# Antibody mutations against a DUF2283 domain

This site on a DUF2283 domain-containing protein from Actinomycetes poses a mixed chemical problem. Its strands place hydrophobic side chains among charges of both signs, and its loops carry acidic residues. An antibody Fv must cover the nonpolar surface without burying a charge unpaired.

Target: MRLRHDPQANAAYLEFRAIEPGEGSVKLPVDGGDGDVPALLRFAESGELLGVELLDAERQIPQALRDSMG

Starting Fv: VH: EVQLVESGGGLVQPGGSLRLSCAASGYNFNFGLLNWVRQAPGKGLEWMGWIFIALLLTIYADSVKGRFTFSLDTSKSTAYLQMNSLRAEDTAVYYCARFLHDSPDSYWGQGTLVTVSS VL: DIQMTQSPSSLSASVGDRVTITCKASQNIHNYLAWYQQKPGKAPKALIYSASSLQSGVPYRFSGSGSGTDFTLTISSLQPEDFATYYCQQLLKLPYTFGQGTKVEIK

Predicted structure:
Amino acid sequence: MRLRHDPQANAAYLEFRAIEPGEGSVKLPVDGGDGDVPALLRFAESGELLGVELLDAERQIPQALRDSMG
Amino acid sequence: EVQLVESGGGLVQPGGSLRLSCAASGYNFNFGLLNWVRQAPGKGLEWMGWIFIALLLTIYADSVKGRFTFSLDTSKSTAYLQMNSLRAEDTAVYYCARFLHDSPDSYWGQGTLVTVSS
Amino acid sequence: DIQMTQSPSSLSASVGDRVTITCKASQNIHNYLAWYQQKPGKAPKALIYSASSLQSGVPYRFSGSGSGTDFTLTISSLQPEDFATYYCQQLLKLPYTFGQGTKVEIK
């Protein structure tokens, strides 16, 4: 499990496994209510969870996790 | 390599029913996810919904919810669009399409025309 | 629903011109935007995914830019085969809405 962080975009991606070349996947949004989307769940076409994209990383990632993964 | 081919379009009376097929070939993975998009003559594109069979997830646009049903037979690599209670405003070219987030590959069929007219 | 508004609705241009088409989202869609080209009687063809990434086999004269609510498709030197209608589509929030289209015509 790997955390990737883009501070400039305030986004992060929690990866459970890499997508295979040519493998289909989709990102399903978490509805934030006020029209903003705080996160997306990425599924392979098989239904396997590949990762979680976070779109407000500064608020959403626990400090301990940021310190341990960089 | 990947091809999508729609069929089953034609002329139908208001209130009638019609089933479209989308046959897929050239996939390296199971065919389990598909979008439907339509385009009325001279108009723009309308996303109608999608089916993701592995998650038991089918999403319909409000304009077709309750009247249209998506299904997918992975063993035949074929998707179906069952259209019921057809209206004149359903007249369109219907596309099946595989477009995915963050993918350099997008596949669309050639489209099939459905005309709803008395 | 997220509304996608394209500008201009149509334009006339000559071969070799630089063409710019804009797409505005009614709310923040981050980089979840695709661009398509459609010729009369044909299916749409994907050009750009994730706002700025080129689809496989698409010529380098096409480029996409922007994030958030304002996006641009640029054709750096228009070719005869580029006369078509262009659509943007947001892919953040269901339903995945399209812009109304921009028709690029020969001058």

All structures and binding outcomes are computed predictions, not measurements. Antibody residues are marked HC (heavy chain) or LC (light chain) and numbered sequentially along each chain; unmarked residues are the target's. Each candidate is compared with the baseline, the best design so far.

## HC Ala54 to Thr, HC Leu55 to Phe, HC His101 to Gln

In CDR-H2, HC Ala54 rests against Ser46 and HC Leu55 against Phe43. In CDR-H3, HC His101 contacts Val26 and Lys27 and hydrogen-bonds to the Lys27 backbone. This candidate is predicted to bind more strongly and becomes the baseline.

HC Thr54 adds a hydrogen bond to the Glu45 backbone, HC Phe55 spans Leu28, Phe43 and Gly47, and HC Gln101 keeps the bond to Lys27. The larger ring plausibly covers more hydrophobic surface, though no mutation is isolated.

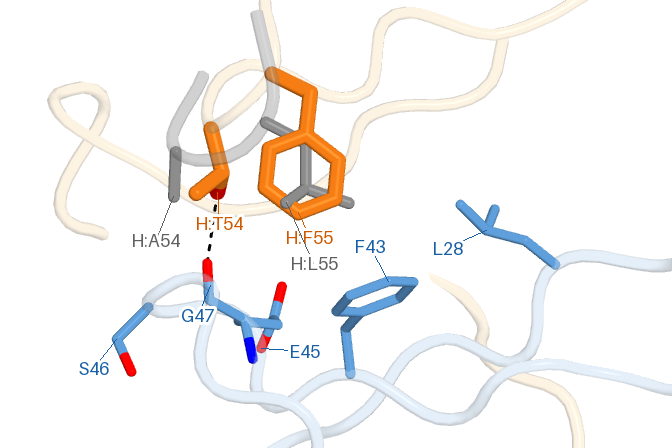
HC Leu55 to Phe and HC Ala54 to Thr near Leu28, Phe43 and Glu45, with old side chains gray, new ones orange and target residues blue. Throughout, dashed lines are the polar contacts of just the one model drawn; the text follows the consensus of the predictions, so the two can differ.

## HC Thr54 to Ala, LC Ser53 to Asn

HC Thr54 bonds to the Glu45 backbone, while LC Ser53 in CDR-L2 has no lasting target contact. In the model, the mutations seem to leave affinity intact, and the baseline stands.

HC Ala54 only grazes the Glu45 loop, and LC Asn53 remains unengaged. The threonine's bond therefore appears dispensable, suggesting that the earlier gain owes more to the other two mutations.

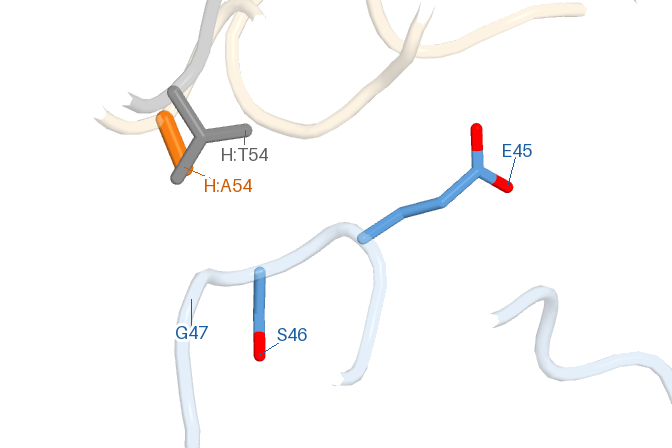
HC Thr54 to Ala beside Glu45, Ser46 and Gly47.

## HC Asp102 to Tyr, LC Tyr32 to His, LC Leu92 to Trp

HC Asp102 forms salt bridges with Lys27 and Arg42. LC Tyr32 in CDR-L1 hydrogen-bonds to Lys27 and Glu53, and LC Leu92 in CDR-L3 contacts Val37 and Leu40. The prediction marks this as probably a far worse binder.

No reliable pose emerges, so new contacts are unknown. Removing the acid that pairs with both basic residues is a plausible cause, as is losing the tyrosine's hydroxyl.

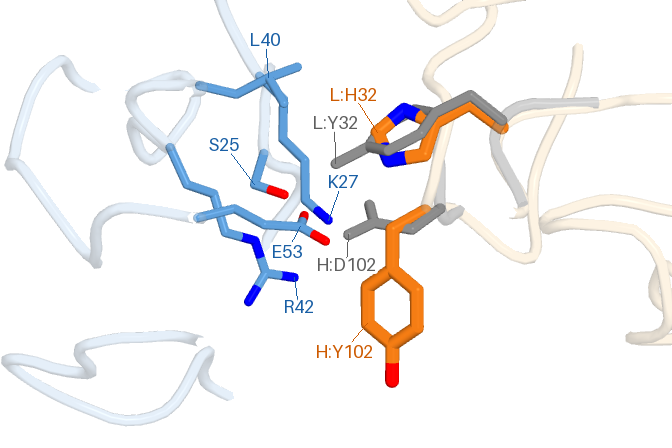
HC Asp102 to Tyr and LC Tyr32 to His near Lys27, Arg42 and Glu53, overlaid on the baseline pose.

## HC Phe52 to Asn, HC Thr54 to Asn, HC Leu100 to Gln, LC His30 to Phe

HC Phe52 lies against Val26 and Leu28, HC Thr54 against the Glu45 loop, HC Leu100 against Gly24 and Ser25, and LC His30 against Leu55. If these mutations are introduced, binding is expected to weaken sharply.

The pose shifts, and both asparagines make only glancing contact. HC Gln100 bonds to the Ser25 backbone, and LC Phe30 still meets Leu55. Replacing a ring with a small amide over hydrophobic strand residues is a likely cost.

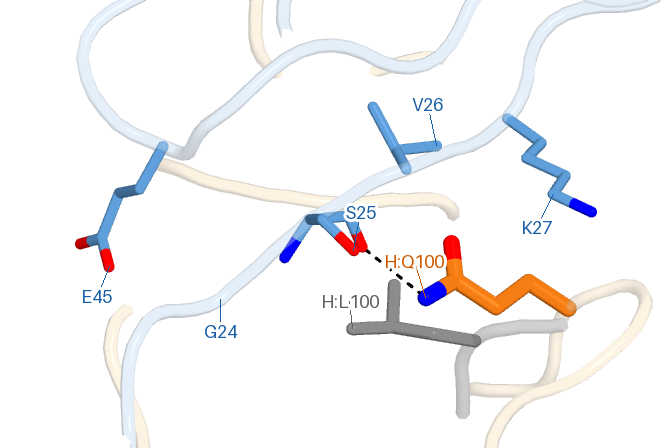
HC Leu100 to Gln beside Gly24, Ser25 and Val26.

## HC Leu33 to Tyr, HC Phe52 to Leu

HC Leu33 in CDR-H1 contacts Val26 and makes a backbone hydrogen bond to Glu45, while HC Phe52 covers Val26 and Leu28. In the computational screen, this pair is predicted to weaken binding.

HC Tyr33 leans on Glu45 without that bond, and HC Leu52 hardly reaches the strand. Both mutations loosen contact with Val26, so hydrophobicity without the matching shape may be insufficient.

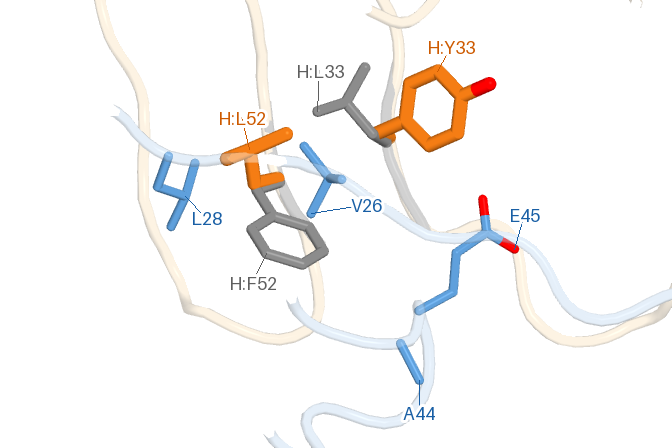
HC Phe52 to Leu and HC Leu33 to Tyr near Val26, Leu28 and Glu45.

## HC Phe31 to Gly, HC Leu100 to Gln

HC Phe31 in CDR-H1 sits against Glu45 and Ser46, and HC Leu100 against Gly24 and Ser25. This candidate's predicted affinity comes out ahead, and both mutations carry forward.

HC Gly31 largely withdraws, while HC Gln100 bonds to the Ser25 backbone and contacts Val26. An amide may suit exposed backbone better than leucine, and a ring may offer little beside a polar loop. The same glutamine appears in the earlier candidate with the shifted pose, so that loss probably arises from its companions.

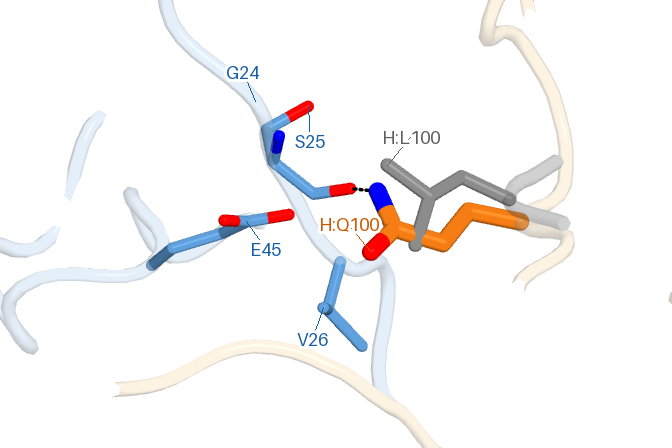
HC Leu100 to Gln near Ser25, Val26 and Glu45.

## HC Gln100 to Tyr, HC Gln101 to His, LC Lys93 to Arg

The two glutamines bond to the backbones of Ser25 and Lys27, and LC Lys93 in CDR-L3 to those of Asp34 and Gly35. This candidate is predicted to bind far more weakly than the baseline.

HC Tyr100 bonds to Glu45 instead, HC His101 scarcely meets Lys27, and LC Arg93 keeps the Gly35 bond but not the Asp34 one. Losing both CDR-H3 bonds to the strand backbone is the likeliest explanation.

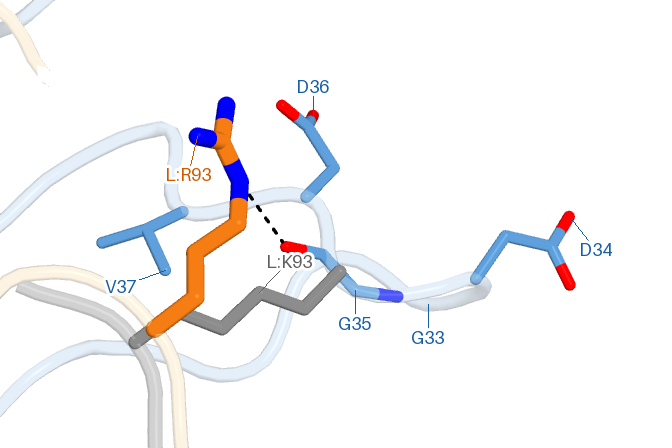
LC Lys93 to Arg beside Asp34, Gly35 and Val37.

## HC Gly32 to Ile, HC Phe55 to Val

HC Gly32 in CDR-H1 brushes Val26 and Glu45, and HC Phe55 contacts Phe43 and Gly47. The modeled mutations seem to diminish affinity.

HC Ile32 presses against Glu45, HC Val55 reaches only Phe43, and LC Tyr32 loses its bond to Lys27. Reduced hydrophobic coverage and new bulk beside a charge could both contribute.

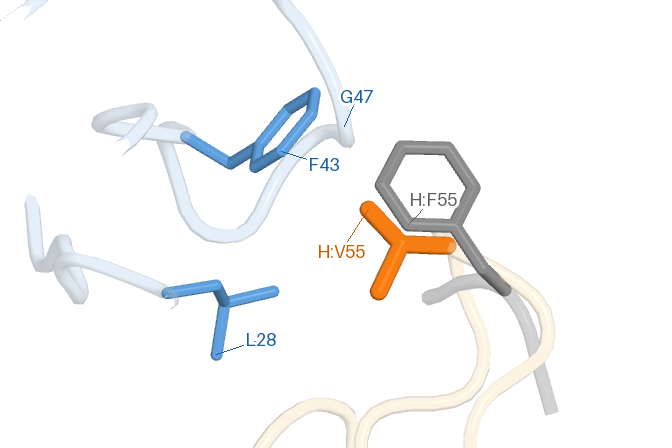
HC Phe55 to Val near Leu28, Phe43 and Gly47.

## HC Phe52 to Ile, HC Leu57 to Phe, LC Leu92 to Ile

HC Phe52 covers Val26 and Phe43, HC Leu57 in CDR-H2 meets Leu28, and LC Leu92 contacts Val37, Leu40 and Leu55. By prediction, this is probably a much worse binder.

HC Ile52 touches only Leu28, HC Phe57 disengages, and LC Ile92 loses Leu40. The salt bridge from HC Asp102 to Arg42 also disappears. All three replacements are nonpolar, which points to shape as the problem.

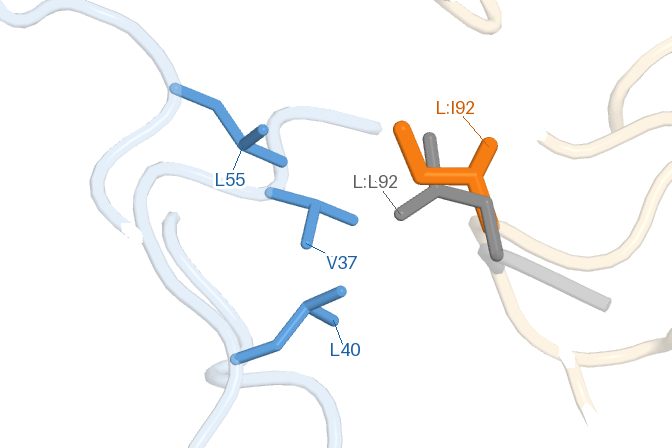
LC Leu92 to Ile among Val37, Leu40 and Leu55.

## HC Gly32 to Asp, HC Phe55 to Leu, LC Tyr32 to Asn

HC Gly32 lies near Glu45, and HC Phe55 on Phe43 and Gly47. LC Tyr32 bonds to Lys27 and Glu53 and rests on Leu40. With these mutations, binding is expected to weaken greatly.

HC Asp32 places a like charge beside Glu45, and LC Asn32 retains only the Lys27 bond. HC Leu55 preserves the ring's contacts, so repulsion and the missing tyrosine are the stronger suspects.

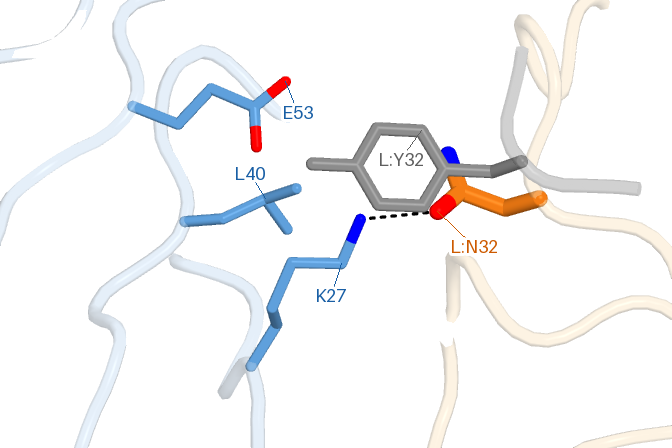
LC Tyr32 to Asn near Lys27, Leu40 and Glu53.

## HC Leu33 to Ile, LC His30 to Phe, LC Lys93 to Tyr, LC Leu94 to Tyr

HC Leu33 contacts Val26, LC His30 contacts Leu55, and LC Leu94 contacts Pro29. LC Lys93 bonds to the Asp34 and Gly35 backbones. The screen predicts stronger binding, and this candidate becomes the baseline.

LC Phe30 extends over Ala9, Ala11 and Leu55, and LC Tyr93 trades the hydrogen bonds for packing against Asp36 and Val37. HC Ile33 and LC Tyr94 keep their predecessors' partners. Broader aromatic coverage may explain the gain, which belongs to the group.

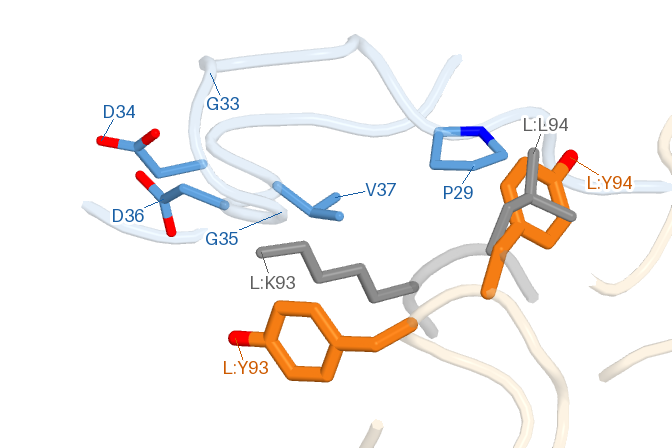
LC Lys93 to Tyr and LC Leu94 to Tyr near Pro29, Asp36 and Val37.

## HC Gly32 to Phe, HC Thr54 to Asn, HC Leu57 to Asp, LC Phe30 to Val

HC Gly32 skims Glu45, HC Thr54 bonds to its backbone, HC Leu57 meets Leu28, and LC Phe30 covers Ala9, Ala11 and Leu55. Set against the baseline, predicted affinity comes out far behind.

HC Asn54 keeps the bond and HC Phe32 adds little, but HC Asp57 and LC Val30 both lose the target. Uncovering two hydrophobic patches probably accounts for much of the drop.

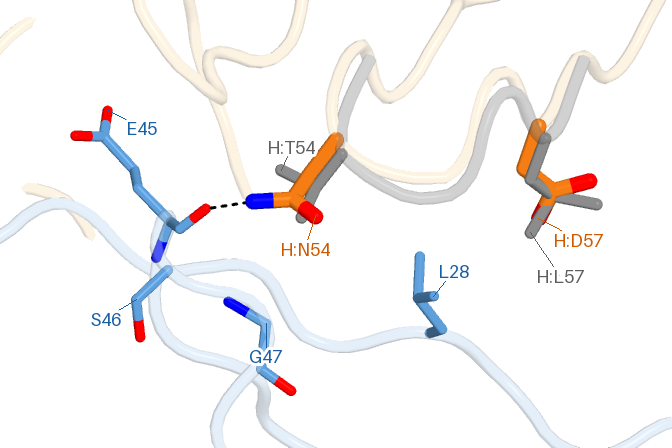
HC Thr54 to Asn and HC Leu57 to Asp near Leu28 and Glu45.

## HC Gly32 to Tyr, HC Phe55 to Val, LC Tyr32 to Arg, LC Tyr93 to Thr

HC Gly32 borders Glu45, and HC Phe55 spans Leu28, Phe43 and Gly47. LC Tyr32 bridges Lys27 and Glu53, and LC Tyr93 lies on Asp36 and Val37. This candidate is predicted to bind much more weakly.

HC Tyr32 leans on Glu45, HC Val55 keeps only Phe43, and LC Thr93 contacts Pro29 and Val37. LC Arg32 pairs with Glu53 but brings a positive charge close to Lys27. A neutral hydroxyl can serve both opposite charges, whereas a charged group likely repels one.

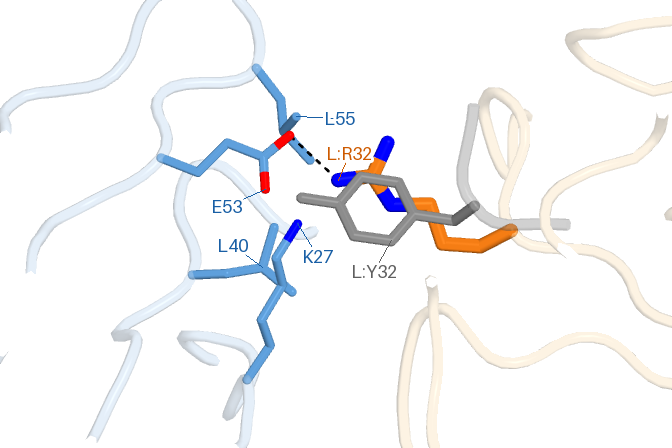
LC Tyr32 to Arg near Lys27, Leu40 and Glu53.

## HC Thr54 to Pro, HC Phe55 to His, HC Gln100 to Tyr, LC Leu92 to Asp

HC Thr54 and HC Gln100 bond to the Glu45 and Ser25 backbones. HC Phe55 covers Leu28 and Phe43, and LC Leu92 covers Val37, Leu40 and Leu55. In the model, the mutations seem to diminish affinity severely.

No dependable pose is available to explain this. Chemically, an aspartate facing three aliphatic side chains would be costly, and proline could distort CDR-H2.

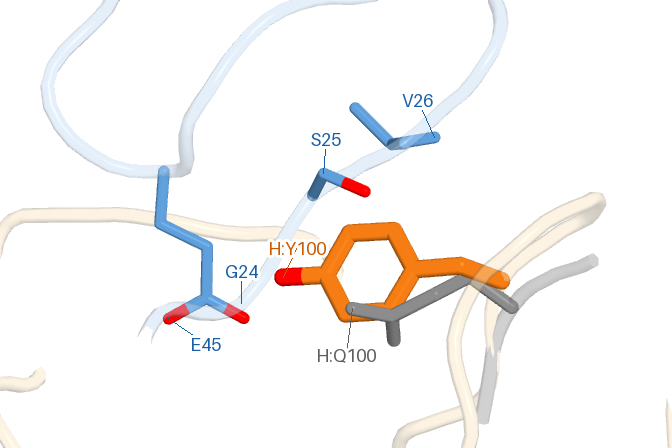
HC Gln100 to Tyr near Ser25, Val26 and Glu45, overlaid on the baseline pose.

## HC Phe55 to Thr, HC Gln100 to Thr, HC Gln101 to Gly, LC Tyr32 to Gln

HC Phe55 covers Leu28 and Phe43, the glutamines hold the Ser25 and Lys27 backbones, and LC Tyr32 links Lys27 with Glu53. The computed verdict is probably a far worse binder.

The pose is too uncertain to assign contacts. Every replacement is smaller, so several anchors may be lost together.

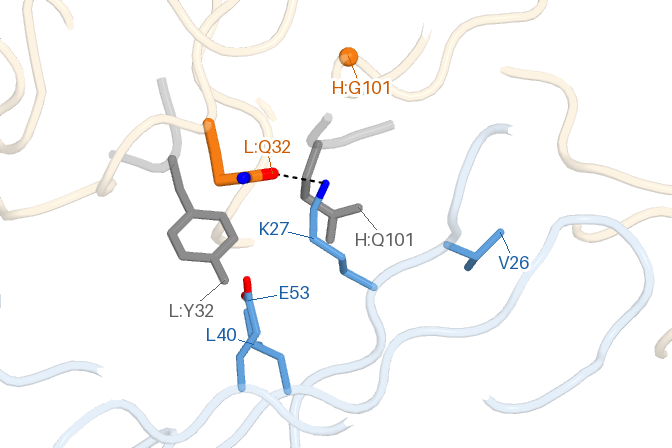
LC Tyr32 to Gln and HC Gln101 to Gly near Val26, Lys27 and Glu53.

## The final design

The best design carries HC Phe31 to Gly, Leu33 to Ile, Ala54 to Thr, Leu55 to Phe, Leu100 to Gln and His101 to Gln, with LC His30 to Phe, Lys93 to Tyr and Leu94 to Tyr. It is predicted to bind far more strongly than the start, with a confidently modeled interface.

Final Fv: VH: EVQLVESGGGLVQPGGSLRLSCAASGYNFNGGILNWVRQAPGKGLEWMGWIFITFLLTIYADSVKGRFTFSLDTSKSTAYLQMNSLRAEDTAVYYCARFQQDSPDSYWGQGTLVTVSS VL: DIQMTQSPSSLSASVGDRVTITCKASQNIFNYLAWYQQKPGKAPKALIYSASSLQSGVPYRFSGSGSGTDFTLTISSLQPEDFATYYCQQLLYYPYTFGQGTKVEIK

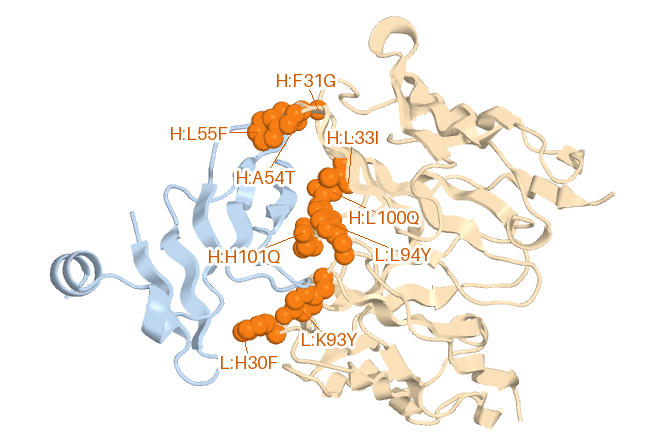
The final complex, with the target pale blue, the antibody pale orange and side chains that differ from the start as orange spheres.

## What the target wants

The predictions favor closely fitted cover for two hydrophobic regions. HC Phe52 and HC Phe55 supply rings over Val26, Leu28 and Phe43, supported by HC Ile33, HC Trp50 and HC Leu57. LC Phe30 and LC Leu92 cover the surface formed by Ala9, Ala11, Val37, Leu40 and Leu55, with LC Tyr93 and LC Tyr94 on Val37 and Pro29.

Among polar contacts, they favor amides at HC 100 and HC 101 for the strand backbone and a tyrosine at LC 32 between Lys27 and Glu53. The design also retains HC Asp102 against Lys27 and Arg42, and HC Arg98, never varied, against Glu45. HC 54 appears to accept alanine as well as threonine.

Because the mutations come in groups, individual roles remain inferences. The predictions nonetheless argue against shrinking the CDR-H2 rings, replacing HC Leu57 or LC Leu92, adding bulk or negative charge at HC Gly32, and placing a positive charge beside Lys27.